# A nanobody against a toxin-antitoxin translational repressor

The target, a cytotoxic translational repressor of a Comamonadaceae toxin-antitoxin system: MAGGFRVVGRTDRFKKDFARLDAQQQQAVLECIRDLALNPIPTVRRYHCVSNKRPKVYSLDVFPNHSYKMTIQIEGSDVTLRRVGTHKSIDGNP

The starting nanobody: QVQLQESGGGLVQPGGSLRLSCAASGSSISNMFVGWYRQAPGKQREQVATILGNILEVYADSVKGRFTISRDNAKNTVYLQMNSLKPEDTAVYYCNAVEFTRSGGYGESWGQGTQVTVSS

The two are predicted to dock like this:
């Protein structure tokens, strides 16, 4: 089981992605970020590895309908926020 | 446990400004989600602004460009600078802090609230 993460930063791309979201979407992203600290991460987030390269990249769902994803990279328990956006935009370039 | 005390509310004319303070004690807020919520009579409590460390700030659409959330870690305090106030901003403003527990849950604390009234 995975969780208990600490968010220590975000990429410049995440900042740009986040700024394009509306207020409802930004609020949902904050809730998704809060869930990273839970142990285990709630199953509705569908936390899973999407790249085994270095660094490893993981994905979480932002909404229950799976329309938006947030990607992260992990070093130990420290998380950097990578991307956020629609399922289509994230799956091609996580 | 973190304890929160709001201050800075009051009566102000439309177009005016107020700065709310949320002073925390008992624990450092440096890695907590700290936010401002408000509740007007007959309405549901709504999020106004949230700050997560130095990482993200989120605002409700109704306050973007007018309100600014900020943090002073040395004073263990979060601020809400409210500019260009409108009668629609009249509400009780609450500070909220979410602390991640070592067991993987949330610790949530609320202040008592401070009244903001925007009226001629």
């Amino acid at each position: 089981m995975a969780g208990g993460f600490r968010v220590v930063g975000r990429t410049d791309r995440f900042k740009k992605d986040f700024a394009r979201l509306d207020a409802q979407q930004q609020q949902a992203v904050l809730e998704c970020i809060r869930d990273l600290a839970l142990n285990p991460i709630p199953t509705v987030r569908r936390y899973h590895c999407v790249s085994n390269k270095r660094p490893k990249v993981y994905s979480l769902d932002v909404f229950p309908n799976h329309s938006y994803k947030m990607t992260i990279q992990i070093e130990g328990s420290d998380v950097t926020l990578r991307r956020v956006g629609t399922h289509k935009s994230i799956d091609g370039n996580p | 446990q973190v304890q929160l005390q709001e201050s800075g509310g009051g009566l102000v004319q439309p177009g005016g400004s107020l700065r709310l303070s949320c002073a925390a004690s008992g624990s450092s807020i440096s890695n907590m989600f700290v936010g401002w919520y408000r509740q007007a009579p007959g309405k549901q409590r709504e999020q106004v602004a949230t700050i997560l460390g130095n990482i993200l700030e989120v605002y409700a659409d109704s306050v973007k460009g007018r309100f600014t959330i900020s943090r002073d870690n040395a004073k263990n305090t979060v601020y809400l600078q409210m500019n260009s106030l409108k009668p629609e901003d009249t509400a009780v403003y609450y500070c909220n802090a979410v602390e991640f527990t070592r067991s993987g849950g949330y610790g949530e604390s609320w202040g008592q609230g401070t009244q903001v009234t925007v009226s001629s």

The target's site combines a helical face (Phe18, Gln27, Leu30, Ile33, Arg34, Ala37) with loops bearing Arg6 to Arg10, Leu38 and Asn39. Numbering is sequential along each chain, with no antibody scheme.

All structures and binding effects here are computed, not measured. Each candidate is built on the running best and compared with it, and only improvements carry forward.

## The helical face

What follows from F33L+T50P+Y59N? Binder Phe33 rests on target Leu30, Ile33 and Arg34, Thr50 meets Leu30, and Tyr59 grazes Ala23.

Prediction: The modelled interaction gets weaker, and no reliable pose emerges. Proline may distort the strand leading into CDR2, though its effect is not isolated.

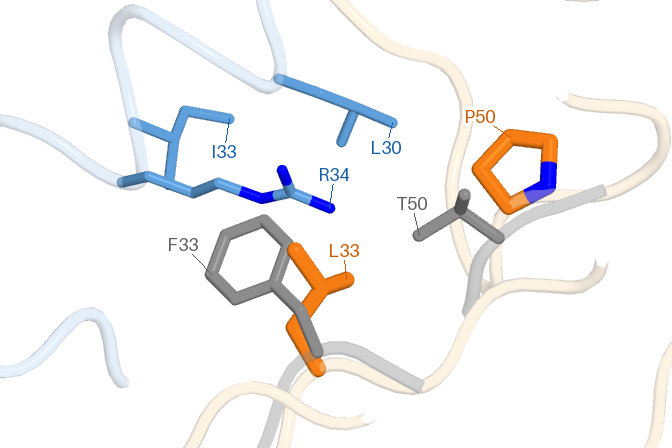
F33L and T50P overlaid on the earlier pose near Leu30, Ile33 and Arg34, with old side chains gray, new ones orange and target residues blue. In every panel, a dashed line is a polar contact in that particular model; the text goes by what most predictions agree on, which may be fewer bonds.

What about F100M+R102Q+S103R in CDR3? Phe100 lies against target Arg34 and Ala37, Arg102 has no lasting partner, and Ser103 brushes Asn39.

Prediction: Predicted binding is improved, making this the running best. The pose shifts, Met100 meets target Ile33, Gln102 grazes Arg34, and Arg103 has no steady partner. Several contacts disappear, including a hydrogen bond to target Gln27, so the gain lacks an obvious explanation.

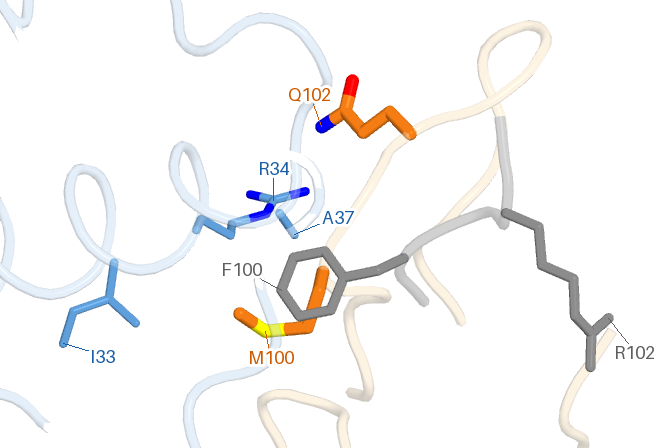
F100M and R102Q beside target Ile33, Arg34 and Ala37.

How does F33K+I55W+Q102W fare? Binder Phe33 covers the helix, Ile55 lies along target Val7 to Arg10, and Gln102 skims Arg34.

Prediction: Predicted binding is sharply reduced, with no dependable pose. Lysine may suit the greasy, arginine-flanked patch poorly, and tryptophan may crowd the loop.

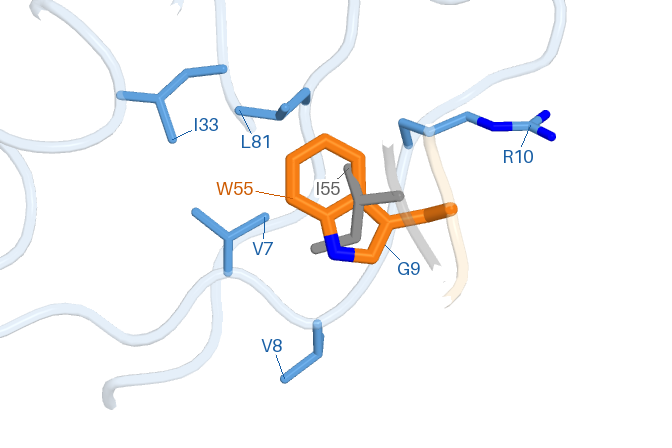
I55W beside target Val7, Val8, Gly9 and Arg10.

And F33I+V58E? Binder Phe33 spans target Leu30, Ile33 and Arg34, while Val58 sits on Phe18 and Leu30.

Prediction: The pair is predicted to diminish binding. Binder Ile33 keeps only target Arg34, and Glu58 adds Gln26 to valine's partners. Despite contacts gained elsewhere, placing a carboxylate against hydrophobic Phe18 and Leu30 is probably costly.

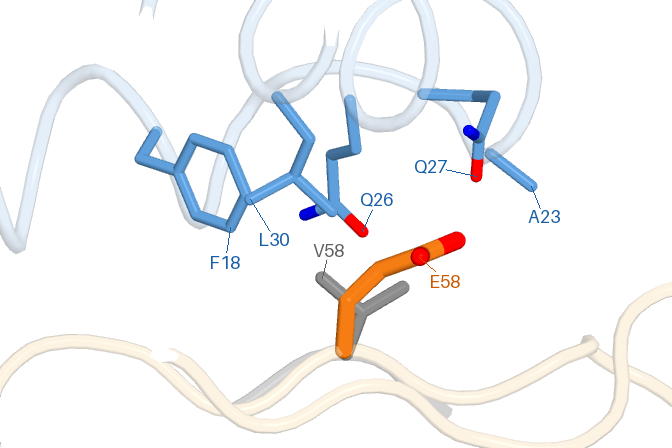
V58E beside target Phe18, Gln26 and Leu30.

## CDR2 and the hydrophobic patch

What does L52V+I55T+E99L do? Binder Leu52 just reaches target Ile33, Ile55 follows Val7 to Arg10, and Glu99 grazes Arg34.

Prediction: The modelled interaction gets much weaker, and its geometry is uncertain. Both CDR2 replacements remove nonpolar surface, which may loosen the fit around target Val7.

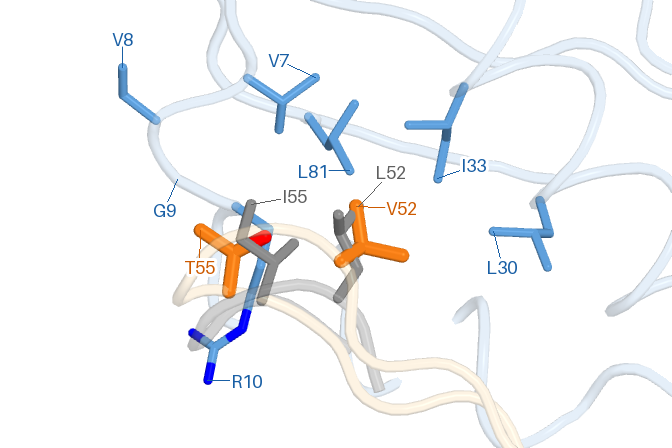
I55T and L52V near target Val7 to Arg10 and Ile33.

What comes of L52W+V98W? Binder Leu52 and Val98 make only glancing contact, with target Ile33 and Arg34 respectively.

Prediction: This candidate is predicted to destabilize the complex. Trp52 reaches target Val7 and Leu81, and Trp98 leans on Arg34. However, the pose shifts and binder Ile55 loses Val7 and Val8, suggesting that the rings displace useful packing.

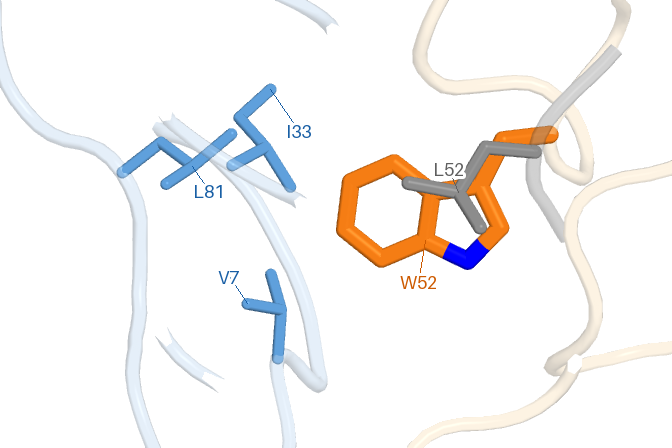
L52W beside target Val7, Ile33 and Leu81.

How about L52W+L56Y+Q102D? Binder Leu56 nestles against target Phe14 and Phe18, while Leu52 skims Ile33 and Gln102 skims Arg34.

Prediction: Predicted binding is greatly reduced, and no convincing pose forms. Two larger aromatics may overfill the space under CDR2.

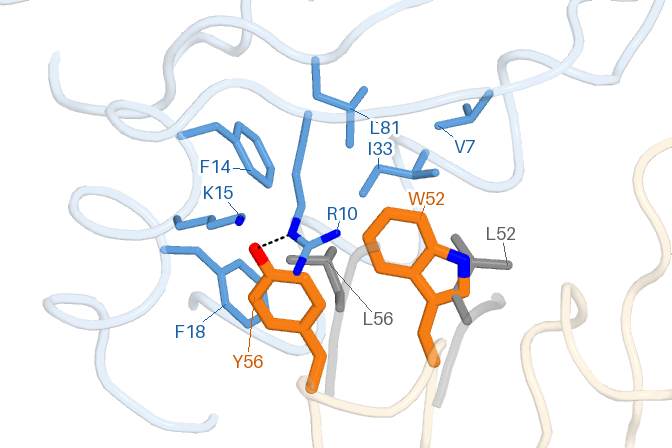
L56Y and L52W near target Val7, Phe14, Phe18 and Ile33.

What happens with V58I+M100W? Binder Val58 contacts target Phe18 and Leu30, and Met100 contacts Ile33.

Prediction: These replacements are predicted to diminish binding severely. With no trustworthy pose to inspect, crowding by either larger side chain remains a guess.

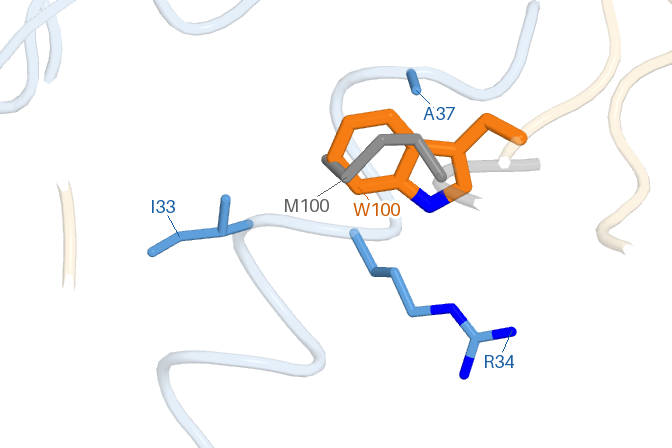
M100W overlaid on the earlier pose near target Ile33, Arg34 and Ala37.

## Position 33 and the CDR loops

Where does F33M+E57I+Q102R lead? Binder Phe33 covers target Leu30, Ile33 and Arg34, Glu57 brushes Phe18, and Gln102 brushes Arg34.

Prediction: The modelled interaction gets stronger, giving a new running best. Met33 keeps all three partners, Ile57 still brushes Phe18, and Arg102 skims the target around Gly4 and Asn39. The pose shifts, bringing binder Gln47 and Thr50 onto Leu30, so better seating may explain the gain.

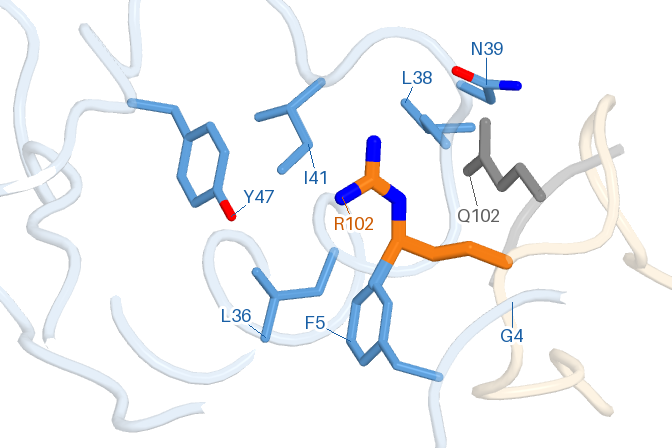
Q102R near target Gly4, Phe5, Leu38 and Asn39, with the old binder overlaid on the new pose.

What of M33L+G105N? Binder Met33 lies across target Leu30, Ile33 and Arg34, and Gly105 grazes Ala37.

Prediction: The pair is predicted to boost binding and becomes the running best. Leu33 keeps target Leu30 and Arg34, while Asn105 has no steady partner. Binder Gln47 regains its hydrogen bond to Gln27, a possible source of the benefit.

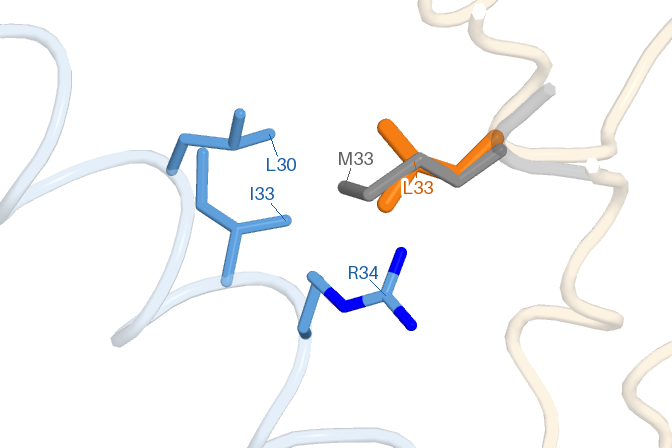
M33L beside target Leu30, Ile33 and Arg34.

How does L33M+L52Y+N105G compare? Binder Leu33 meets target Leu30 and Arg34, Leu52 skims Val7 and Ile33, and Asn105 has no regular contact.

Prediction: Predicted binding is reduced substantially. Met33 regains target Ile33, Tyr52 settles on Val7 and Ile33, and Gly105 forms a backbone hydrogen bond with Ala37. Yet binder Tyr37 loses its bond to Arg34, and Ile55 loses Val8. These trades do not clearly explain so large a drop.

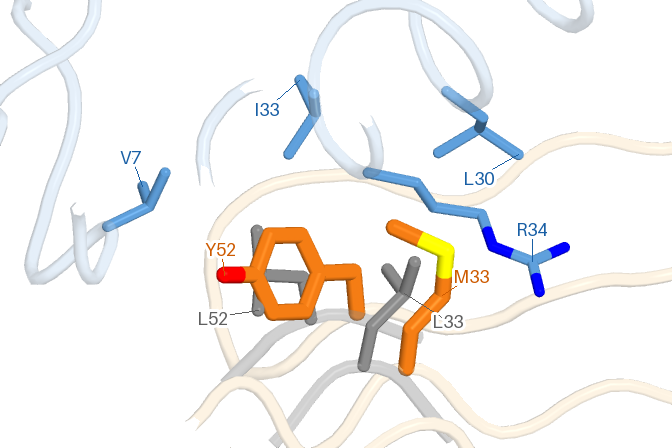
L33M and L52Y near target Val7, Leu30, Ile33 and Arg34.

## CDR3 around Arg34 and Gly4

What follows Y59R+N96F+R103K? Binder Tyr59 has no steady partner, Asn96 hydrogen-bonds to target Arg34, and Arg103 lies on Gly3 and Gly4.

Prediction: The modelled interaction gets far weaker. Arg59 merely grazes target Ala23, Phe96 cannot keep the hydrogen bond, and Lys103 loses contact. CDR3 seems to loosen, since Met100 also leaves target Val7.

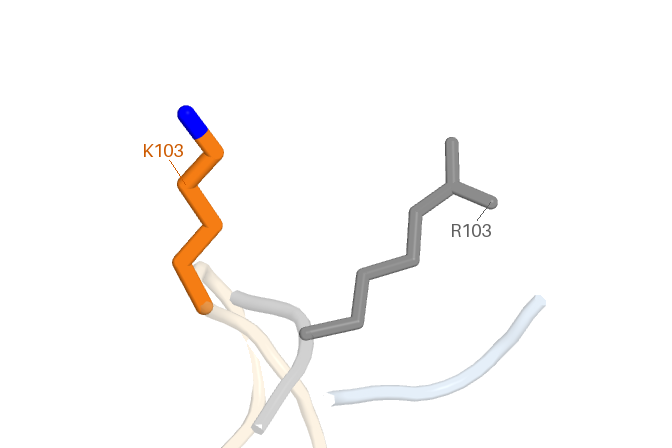
R103K, with the old binder overlaid on the new pose and no target residue near enough to draw.

And N96V+V98W+R103D? Binder Asn96 bonds to target Arg34, Val98 brushes Arg34 and Ala37, and Arg103 meets Gly3 and Gly4.

Prediction: Predicted binding is reduced. Trp98 rests on target Arg34, but Val96 and Asp103 find no steady partners, and the bond to Gln27 disappears. Two candidates now suggest that Asn96, Arg103 or both help anchor CDR3.

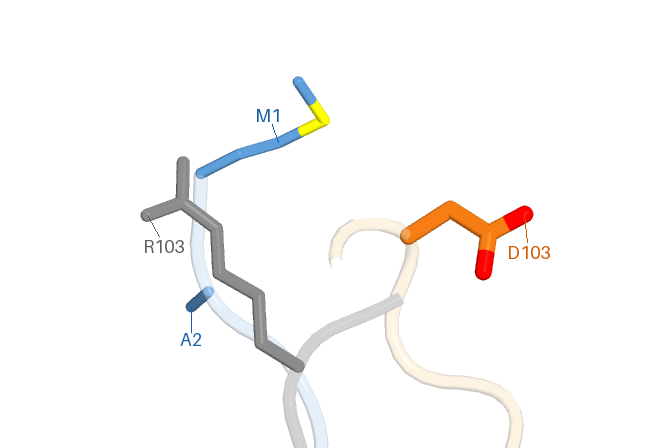
R103D near target Met1 and Ala2, with the old binder overlaid on the new pose.

What does N31A+V58P+R102P bring? Binder Asn31 grazes target Arg6, Val58 contacts Phe18 and Gln26, and Arg102 lies on Phe5.

Prediction: The set is predicted to destabilize the complex greatly, leaving no credible pose. Either proline could bend the backbone away from its partners.

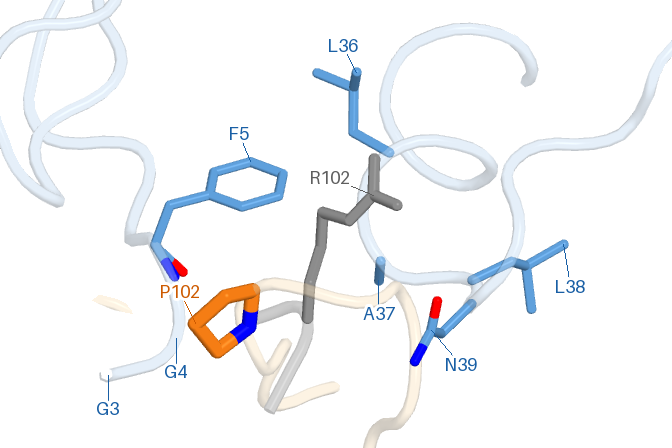
R102P overlaid on the earlier pose near target Gly4, Phe5 and Leu38.

How does L56P+M100F+R103S turn out? Binder Leu56 skims target Phe14, Phe18, Ile33 and Leu81, Met100 contacts Val7, Ile33 and Ala37, and Arg103 meets Gly3 and Gly4.

Prediction: The modelled interaction gets much weaker, with the pose unresolved. Proline may deform CDR2, but the other replacements could contribute.

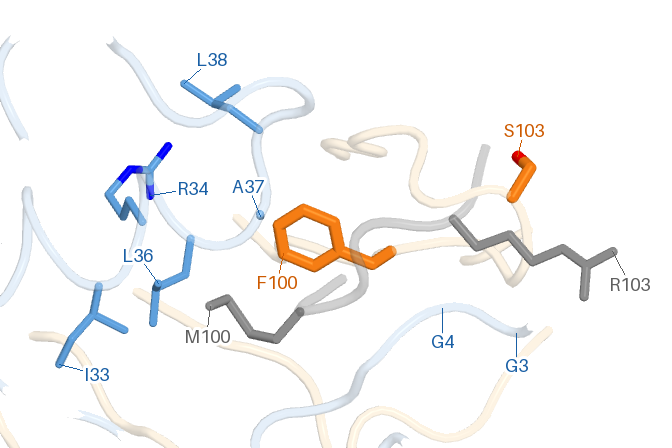
M100F and R103S overlaid on the earlier pose near target Gly4, Ile33 and Ala37.

## Where CDR2 and CDR3 meet

What about L56K+E99L+R103S? Binder Leu56 borders the target's Phe14 and Phe18, Glu99 grazes Ala37, and Arg103 rests on Gly3 and Gly4.

Prediction: Predicted binding is heavily reduced. In a different pose, Lys56 forms a salt bridge with target Glu31, Leu99 lacks a steady partner, and Ser103 brushes Lys15 and Ala19. The charge may drive CDR2 off its hydrophobic patch.

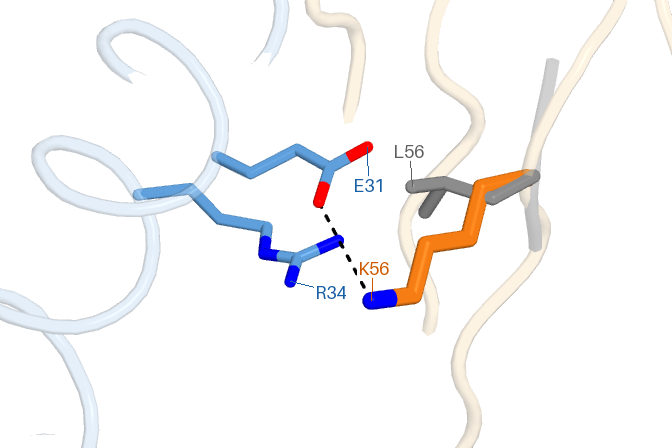
L56K near target Glu31 and Arg34, with the old binder overlaid on the new pose.

What results from L33V+L52F+I57T? Binder Leu33 contacts target Leu30 and Arg34, Leu52 skims Val7 and Ile33, and Ile57 skims Phe18.

Prediction: This trio is predicted to diminish binding markedly. Val33 and Thr57 keep the same partners, and Phe52 presses on target Val7 and Ile33. Binder Gln47, Asp61 and Met100 lose contacts, which only partly explains the fall.

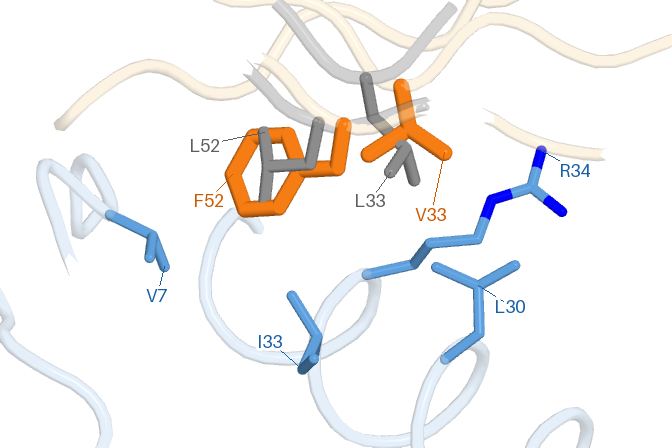
L33V and L52F near target Val7, Leu30, Ile33 and Arg34.

And L52Y+N54D+M100F? Binder Leu52 skims target Val7 and Ile33, Asn54 grazes Arg10, and Met100 contacts Val7, Ile33 and Ala37.

Prediction: The combination is predicted to stabilize the complex and becomes the running best. Tyr52 rests on target Val7 and Ile33 and hydrogen-bonds to Val7's backbone. Phe100 covers Arg6, Ile33 and Ala37, while Asp54 still only grazes Arg10. Binder Leu33 loses its packing, and Arg102 moves against target Ser77 and the like-charged Arg6. Both Tyr52 and Phe100 appear in weaker candidates, so any benefit from them probably depends on their neighbors.

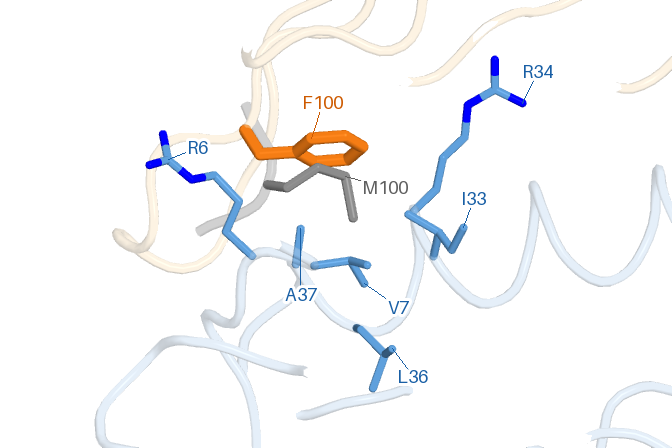
M100F beside target Arg6, Ile33 and Ala37.

What happens with N31G+R102F+G104E? Binder Asn31 contacts target Arg6, Arg102 meets Arg6 and Ser77 and forms a salt bridge with Asp78, and Gly104 hydrogen-bonds to Asn39 through the backbones.

Prediction: The modelled interaction gets far weaker. Gly31 loses contact, Phe102 keeps only target Ser77, and Glu104 merely brushes Asn39. Hydrogen bonds to Gln27 and Ala37 also vanish, and these polar losses likely outweigh any relief of arginine repulsion.

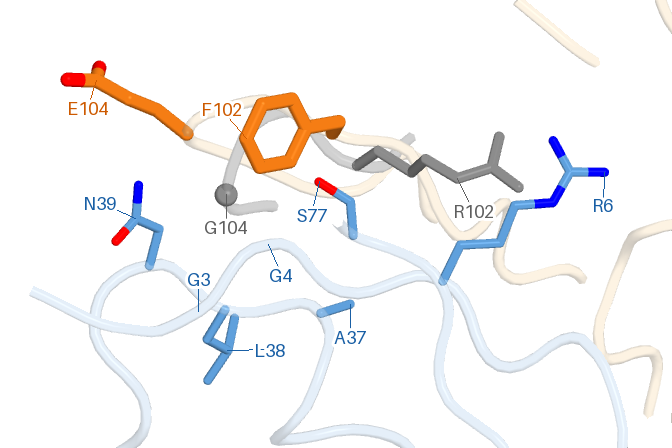
R102F and G104E near target Arg6, Asn39 and Ser77.

## The whole interface

The overall best comes from L52Y+N54D+M100F. It has a confidently modelled interface and far stronger predicted binding than the start. Since positions 100 and 102 return to their original residues, its net changes are F33L+L52Y+N54D+E57I+S103R+G105N.

Its sequence: QVQLQESGGGLVQPGGSLRLSCAASGSSISNMLVGWYRQAPGKQREQVATIYGDILIVYADSVKGRFTISRDNAKNTVYLQMNSLKPEDTAVYYCNAVEFTRRGNYGESWGQGTQVTVSS

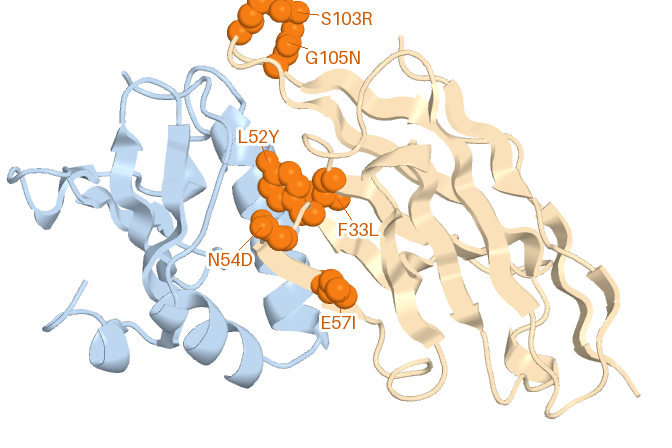
The final complex, with the target pale blue, the binder pale orange and side chains that differ from the start as orange spheres.

The predictions favor a nonpolar CDR2 core, with binder Ile55 along target Val7 to Arg10, Leu56 and Val58 on Phe18 and Leu30, and Thr50 on Leu30. Aromatic Tyr52 and Phe100, taken together, cover target Ile33, with the tyrosine also bonding to Val7's backbone.

Around that core, they favor polar anchors: binder Gln47 to target Gln27, Arg102 to Asp78, and the backbones of Gly104 and Asn105 to Asn39 and Ala37. Binder Asn31 against target Arg6 and Tyr106 across Arg34, Ala37 and Leu38 complete the rim.

They disfavor prolines in contacting segments, charges at binder positions 33, 56 and 58, tryptophan at the positions tried, and replacing Asn96 or Arg103. Every candidate combines replacements, so these preferences remain inferences.